The target is a sterol-binding domain protein from Kangiella, possibly a single domain of the full protein.

Target sequence: MNTAKLINKPTVFIQEIGQQILQPKNLGQLVTTLPKGVNVRLIQWVLNNRLLPQLTGQEFKYLEGRQLAIEIKDARLIVIIGYSSSRLCCYDLLNGTKNQEYRYDATLSIDTLCAIELMQQTVDPDTLFFQRKLSIRGDTELAHHVKNTLDTLPSEVIPNIVRQIMSVYARTLKGS

The site is a largely helical surface of aromatic, polar and charged side chains, bordered by loops. Design began from a 67-residue minibinder that met it with two helices.

Starting binder sequence: SLEERIEKLKRSYRKAKALMERMRRELREAPNPTEEQREMLEHNEEHGDQYMRYLKKSIRFLEELAQ

Folding the sequences together gives this model.
Amino acid sequence: MNTAKLINKPTVFIQEIGQQILQPKNLGQLVTTLPKGVNVRLIQWVLNNRLLPQLTGQEFKYLEGRQLAIEIKDARLIVIIGYSSSRLCCYDLLNGTKNQEYRYDATLSIDTLCAIELMQQTVDPDTLFFQRKLSIRGDTELAHHVKNTLDTLPSEVIPNIVRQIMSVYARTLKGS
Amino acid sequence: SLEERIEKLKRSYRKAKALMERMRRELREAPNPTEEQREMLEHNEEHGDQYMRYLKKSIRFLEELAQ
Repeated sequence: MNTAKLINKPTVFIQEIGQQILQPKNLGQLVTTLPKGVNVRLIQWVLNNRLLPQLTGQEFKYLEGRQLAIEIKDARLIVIIGYSSSRLCCYDLLNGTKNQEYRYDATLSIDTLCAIELMQQTVDPDTLFFQRKLSIRGDTELAHHVKNTLDTLPSEVIPNIVRQIMSVYARTLKGS
Repeated sequence: SLEERIEKLKRSYRKAKALMERMRRELREAPNPTEEQREMLEHNEEHGDQYMRYLKKSIRFLEELAQ
């Protein structure tokens, strides 16, 4: 028997809608409602303005002429990344499955919660790899090189407000 | 620096080795290992060795570059 107050029924309904919208699959679809060119340029801007300055360009030479896919499995997001002319490139952001336009020389696959934990530096990528929570397909040397390069990044790469938002979201994922 | 990158890779190698040894020991000592535990060990026997070989190769390459 539910002893709910009169105002709790609308609150439970709003919470259920919010939980459904916050599921990684639905947020992946929501993110891709932006025009693809906007998403790709934003990702490329972030890579080159937040990530690349923390590293030397030589650490990404293995990507030259190559296509690395980063797959967030439960969000159904696939980001295609490369390196050209001393800059990181974002070739595409896909929702769903891989398409035939890209070579996919290597793929790093991970779920949303684990990706957030890596970005928060609360878990080590090698630990996730050995636990099968981070998987690698294709050219494994390329993928491991990228994985280890990203692991050298200082925490300042992620702005504090973004880290706070990710932390709140991660708590909702753990609670589901 | 190049030396910091080398040390980072060496640390990753030691960590990977310790993790694989720990998992082998845990499976050996488990009275009724779960299917998840067996699958994790199989993954680590195949893919962990591959990763450690990658780390050794990368360390050697960077050390030669530092000469």

All structures and binding effects described here, however plausible, were computed and not measured. Each variant was made from the incumbent, the best design up to that point, and compared with it. All mutations are in the binder.

## Variant 1: R5Q, E39R and L55I

In the starting binder, Arg5 on helix 1 formed a salt bridge with target Glu59. On helix 2, Glu39 paired with target Arg132, and Leu55 grazed target Asn148. The triple variant showed much poorer predicted binding and was discarded. It could not be placed reliably on the target. Removing one charge pair and turning another into a repulsion probably contributed, although the mutations were not separated.

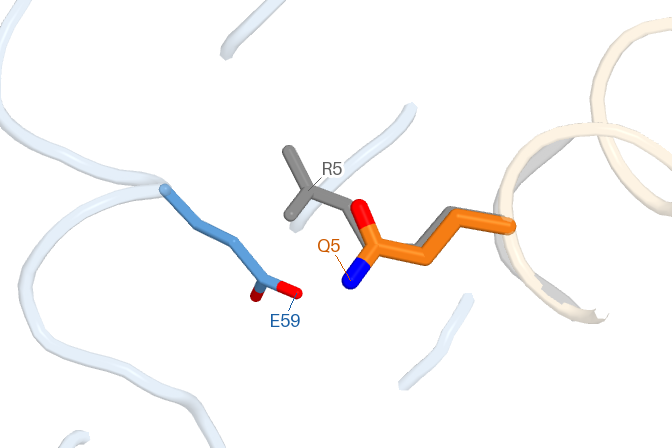
R5Q overlaid on the earlier design's pose near target Glu59, with the old side chain gray, the new one orange and target residues blue. In every panel, a dashed line is a polar contact in that particular model; a bond that most other predictions lack is treated as absent in the text.

## Variant 2: K8H, H43D and Q50H

Binder Lys8 formed a salt bridge with target Asp151, His43 rested against target Phe129 and Arg132, and Gln50 hydrogen-bonded to target Thr140. According to the prediction, these mutations made the binder worse at holding the target, and they were dropped. His8 lay against target Asn148 and Thr152 without the salt bridge, while His50 preserved the hydrogen bond. Asp43 left target Phe129 and paired with Arg132, which lost its bridge to binder Glu39. The new charge pair thus seemed merely to replace an existing one.

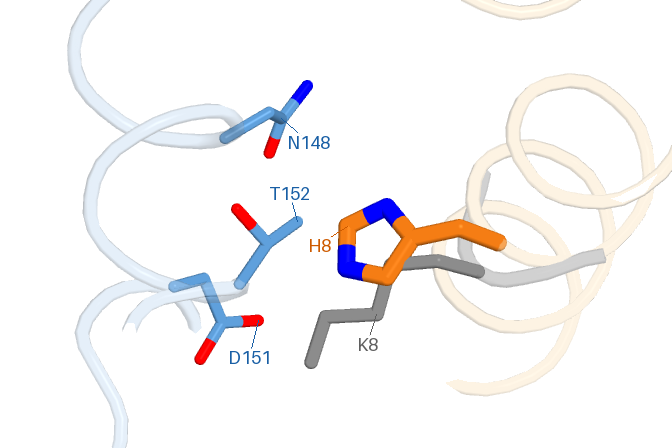
K8H with target Asn148, Asp151 and Thr152.

## Variant 3: K56L

Lys56, on binder helix 2, had no persistent contact with the target. Under K56L, predicted binding was essentially unaffected, and the incumbent stood. Leucine also made no lasting contact, so its hydrophobic surface presumably went unused.

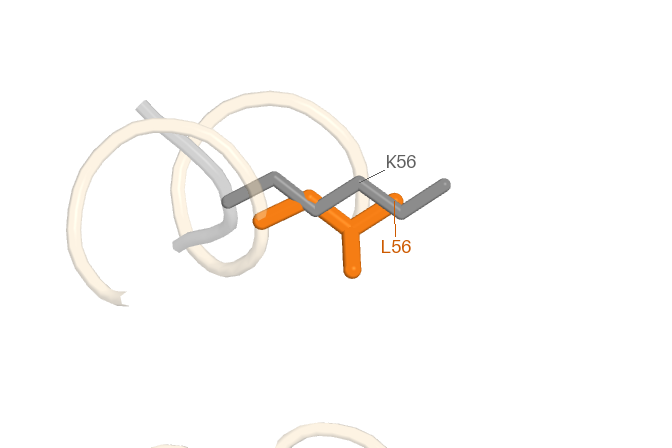
K56L, with no target residue near enough to draw.

## Variant 4: Y54K

Tyr54, on binder helix 2, lay against target Glu141, His144 and His145, and hydrogen-bonded to the side chain and backbone of His145. The Y54K variant showed much poorer predicted binding and was set aside. No dependable bound arrangement emerged. A flexible lysine probably could not replace the ring's broad face, even with a glutamate nearby.

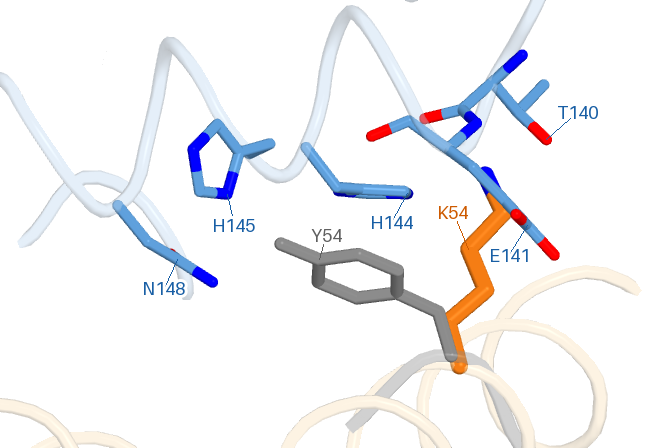
Y54K overlaid on the earlier design's pose, with target Thr140, Glu141, His144, His145 and Asn148.

## Variant 5: Y54R

The same tyrosine, lying against target Glu141, His144 and His145, was changed to arginine. According to the prediction, Y54R made the binder far worse at holding the target, so tyrosine stayed. The placement was again uncertain. Arginine offers a flat end and hydrogen-bond donors, but this patch appeared to prefer a neutral aromatic ring.

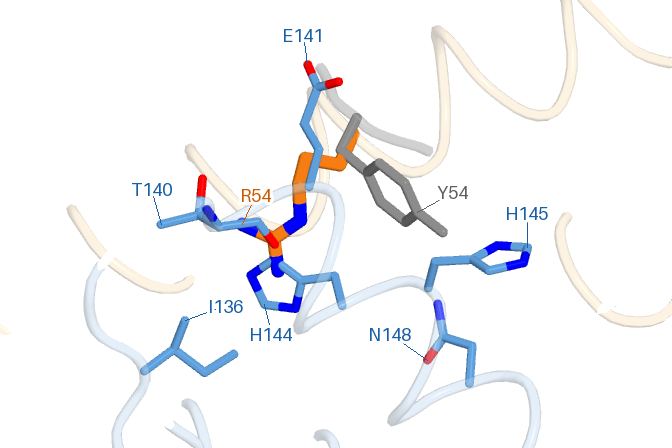
Y54R overlaid on the earlier design's pose, with target residues including Glu141, His144 and His145.

## Variant 6: H47I

His47, on binder helix 2, made only glancing contact with target Phe129. Under H47I, predicted binding was much worse, and the mutation was rejected. The complex could not be modelled with confidence. So light a contact does not explain the loss, though a branched side chain may fit poorly here.

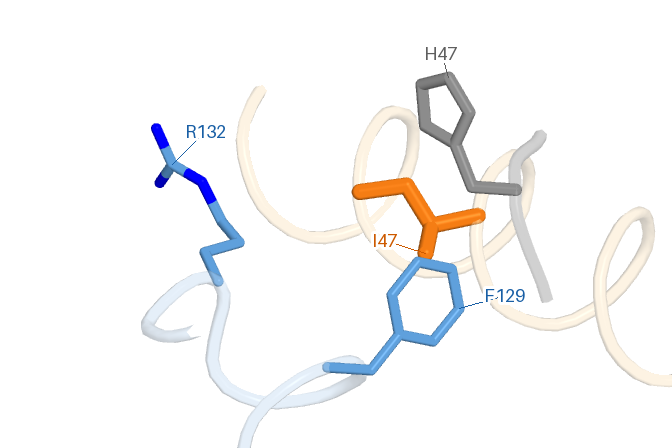
H47I overlaid on the earlier design's pose, with target Phe129 and Arg132.

## Variant 7: L9P, S12R and Y54F

On binder helix 1, Leu9 brushed target Asn148 and Ser12 brushed target Asp126. Binder Tyr54 occupied the target's Glu141, His144 and His145 patch. This variant showed better predicted binding and became the incumbent. Arg12 formed a salt bridge with target Asp151, lay against Asn148 and hydrogen-bonded to its backbone. Phe54 kept the ring contacts without the hydrogen bonds, suggesting that the ring mattered more than the hydroxyl. Pro9 had no stable contact. Arginine's reach was a plausible source of the gain, but no mutation was isolated.

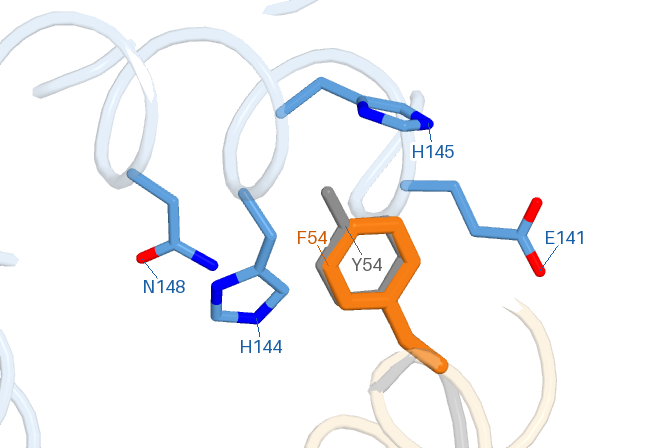
Y54F with target Glu141, His144, His145 and Asn148.

## Variant 8: E36M, H43I and K57M

On binder helix 2, Glu36 had no lasting target contact, His43 lay against target Phe129 and Arg132, and Lys57 paired with target Glu141. According to the prediction, these mutations left the binder far worse at holding the target, and none was kept. No trustworthy pose resulted. Losing the histidine ring, the salt bridge or both could have been responsible.

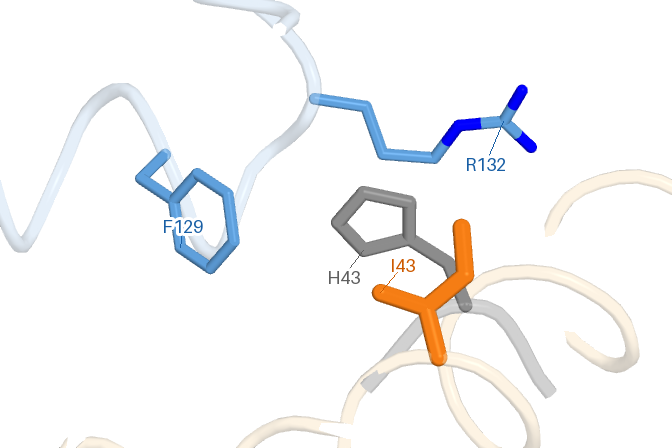
H43I with target Phe129 and Arg132.

## Variant 9: N44V

Asn44, on binder helix 2, touched target Phe130 and hydrogen-bonded to its backbone. Under N44V, predicted binding was about the same, and asparagine was retained. Valine preserved the contact but not the hydrogen bond. The binder shifted, with Arg12 leaving target Asn148 and gaining a salt bridge to Asp124, so gains and losses may have cancelled.

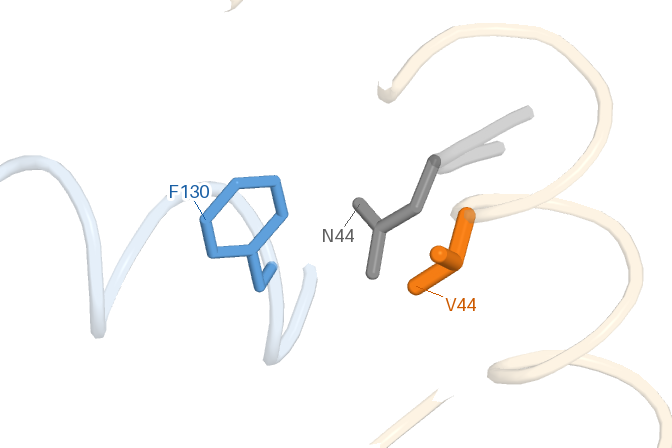
N44V with target Phe130.

## Variant 10: P9L

P9L restored leucine on binder helix 1, where proline had no stable target contact. The variant showed much better predicted binding and replaced the incumbent. Leu9 had no steady contact either. Binder Arg12 gained a salt bridge with target Asp126 and settled against Asp151, although it lost its backbone hydrogen bond to Asn148 and approached the like-charged Lys147. Leucine, which suits helices better than proline, probably steadied the segment carrying Arg12. The earlier gain had apparently come despite L9P.

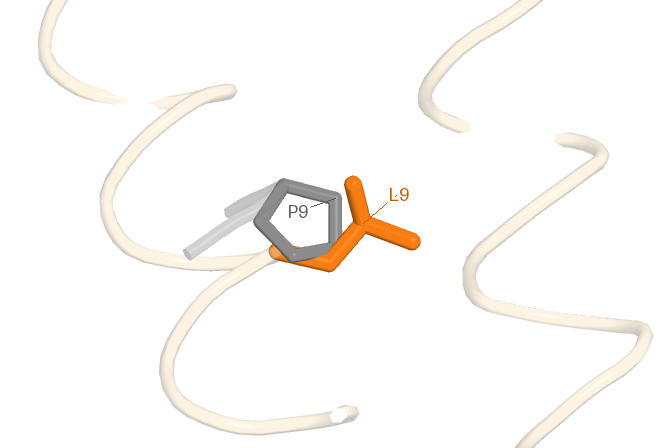
P9L, with no target residue near enough to draw.

## Variant 11: K57R

Lys57, on binder helix 2, formed a salt bridge with target Glu141. According to the prediction, K57R made the binder no better or worse at holding the target, and lysine remained. Arginine formed the same bridge, suggesting that either positive side chain served.

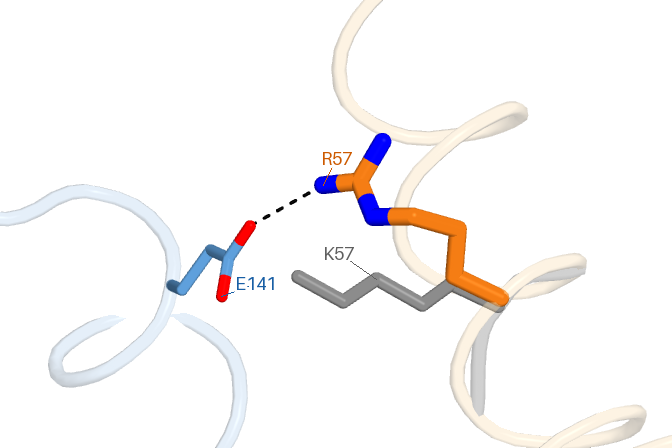
K57R with target Glu141.

## Variant 12: E39W

Glu39, on binder helix 2, lay against target Arg132 and formed a salt bridge with it. Under E39W, predicted binding was far worse, and the incumbent was unchanged. The bound position became uncertain. Tryptophan can stack on arginine, but here it probably could not compensate for the lost charge, or was too bulky. This fitted the earlier loss in the variant containing E39R.

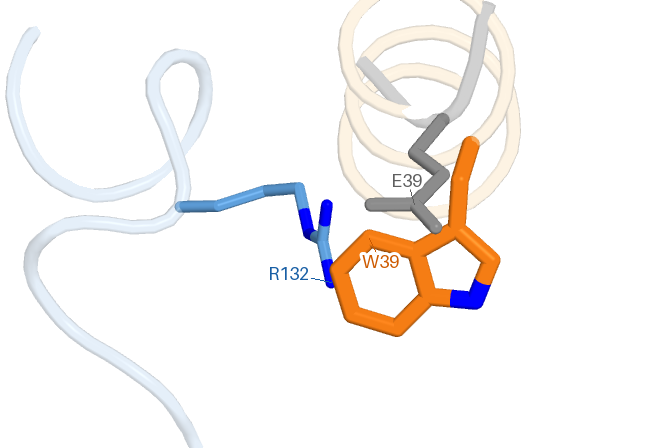
E39W overlaid on the earlier design's pose, with target Arg132.

## Variant 13: D49P

Asp49, on binder helix 2, had no persistent target contact. The D49P variant showed better predicted binding and was carried forward. Pro49 also stayed clear of the target. Elsewhere, binder Arg5 gained a hydrogen bond to target Thr152 and Lys8 gained one to the backbone of target Asp151, while some packing was lost. Proline may have adjusted the helix geometry, but the contacts did not clearly explain the gain.

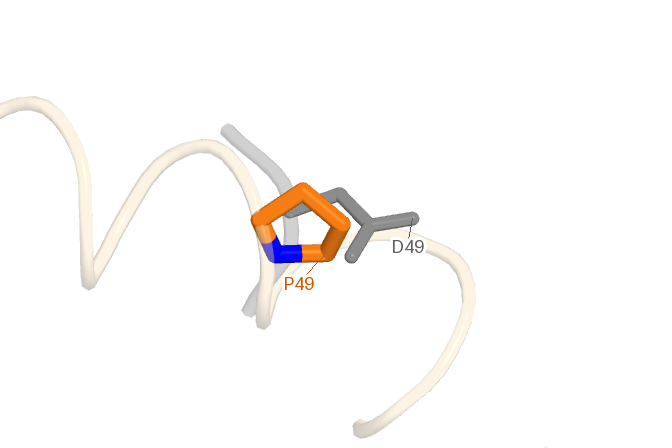
D49P, with no target residue near enough to draw.

## Variant 14: L19F, Q50H and Y51E

Binder Leu19 rested on target Thr127 and Phe130, and Gln50 grazed target Thr140. Binder Tyr51 sat among target Asp126, Phe129, Phe130, His144 and Lys147, hydrogen-bonding to Asp126 and Lys147. According to the prediction, these mutations made the binder much worse at holding the target, and they were discarded. Phe19 touched only Phe130, and His50 had no lasting contact. Glu51 paired with Lys147 and hydrogen-bonded to His144, but brought its negative charge close to Asp126. That repulsion and the missing ring were likely causes, although Y51E was not tested alone.

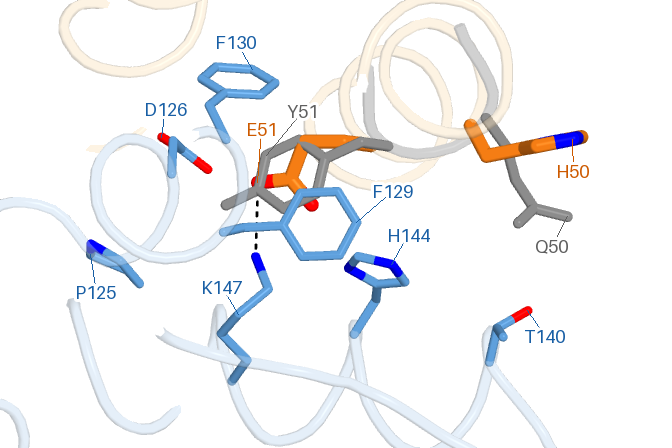
Y51E and Q50H with target residues including Asp126, Phe129, Phe130, Thr140, His144 and Lys147.

## Variant 15: K15R

Lys15, on binder helix 1, paired with target Asp124. Under K15R, predicted binding was essentially unchanged, and the mutation was not adopted. Arginine kept the salt bridge, while binder Lys8 lost its bridge to target Asp151. The larger group seemed to offer no net advantage.

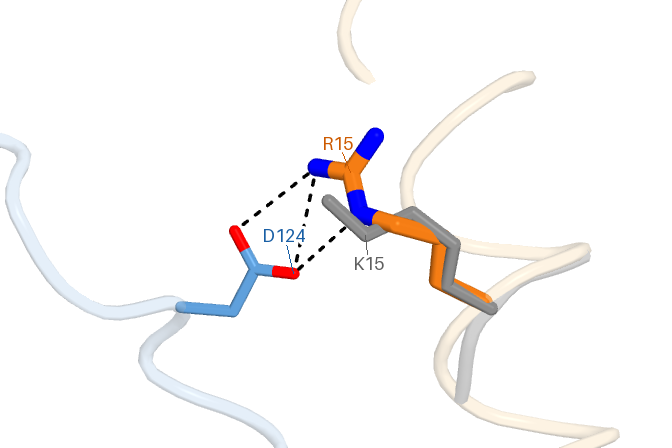
K15R with target Asp124.

## The final design and the target's preferences

The best design was variant 13, carrying S12R, D49P and Y54F. Its interface was modelled with confidence, and its predicted binding was far better than that of the starting binder.

Final binder sequence: SLEERIEKLKRRYRKAKALMERMRRELREAPNPTEEQREMLEHNEEHGPQYMRFLKKSIRFLEELAQ

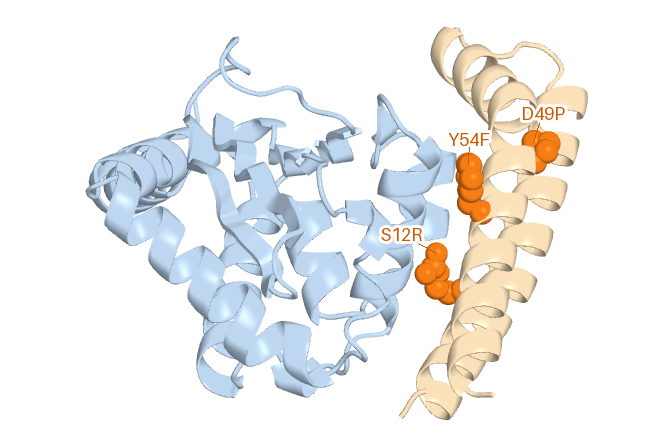
The final complex, with the target pale blue, the binder pale orange and side chains that differ from the start as orange spheres.

The predictions favored an aromatic ring at binder position 54, against target Glu141 and His144, and histidine at 47, beside target Phe129. With less direct evidence, they supported Tyr51 between target Asp126 and Lys147, and His43 against target Phe129 and Arg132. Binder Leu19, Met20 and Met23 supplied hydrophobic cover for target Phe130.

Around this core, the predictions favored complementary charges. Binder Glu39 faced target Arg132, and Arg12 reached target Asp126 and Asp151, although its benefit was never separated from that of Y54F. Binder Arg5 and Lys8 paired with target Glu59 and Asp151. Lysine and arginine served about equally at binder positions 15 and 57, opposite target Asp124 and Glu141.

Proline was favored at binder position 49 but disfavored at 9, where leucine was preferred. The other changes to avoid, according to the predictions, were lysine or arginine at 54, isoleucine at 47, loss of the acid at 39 and, probably, an acid at 51.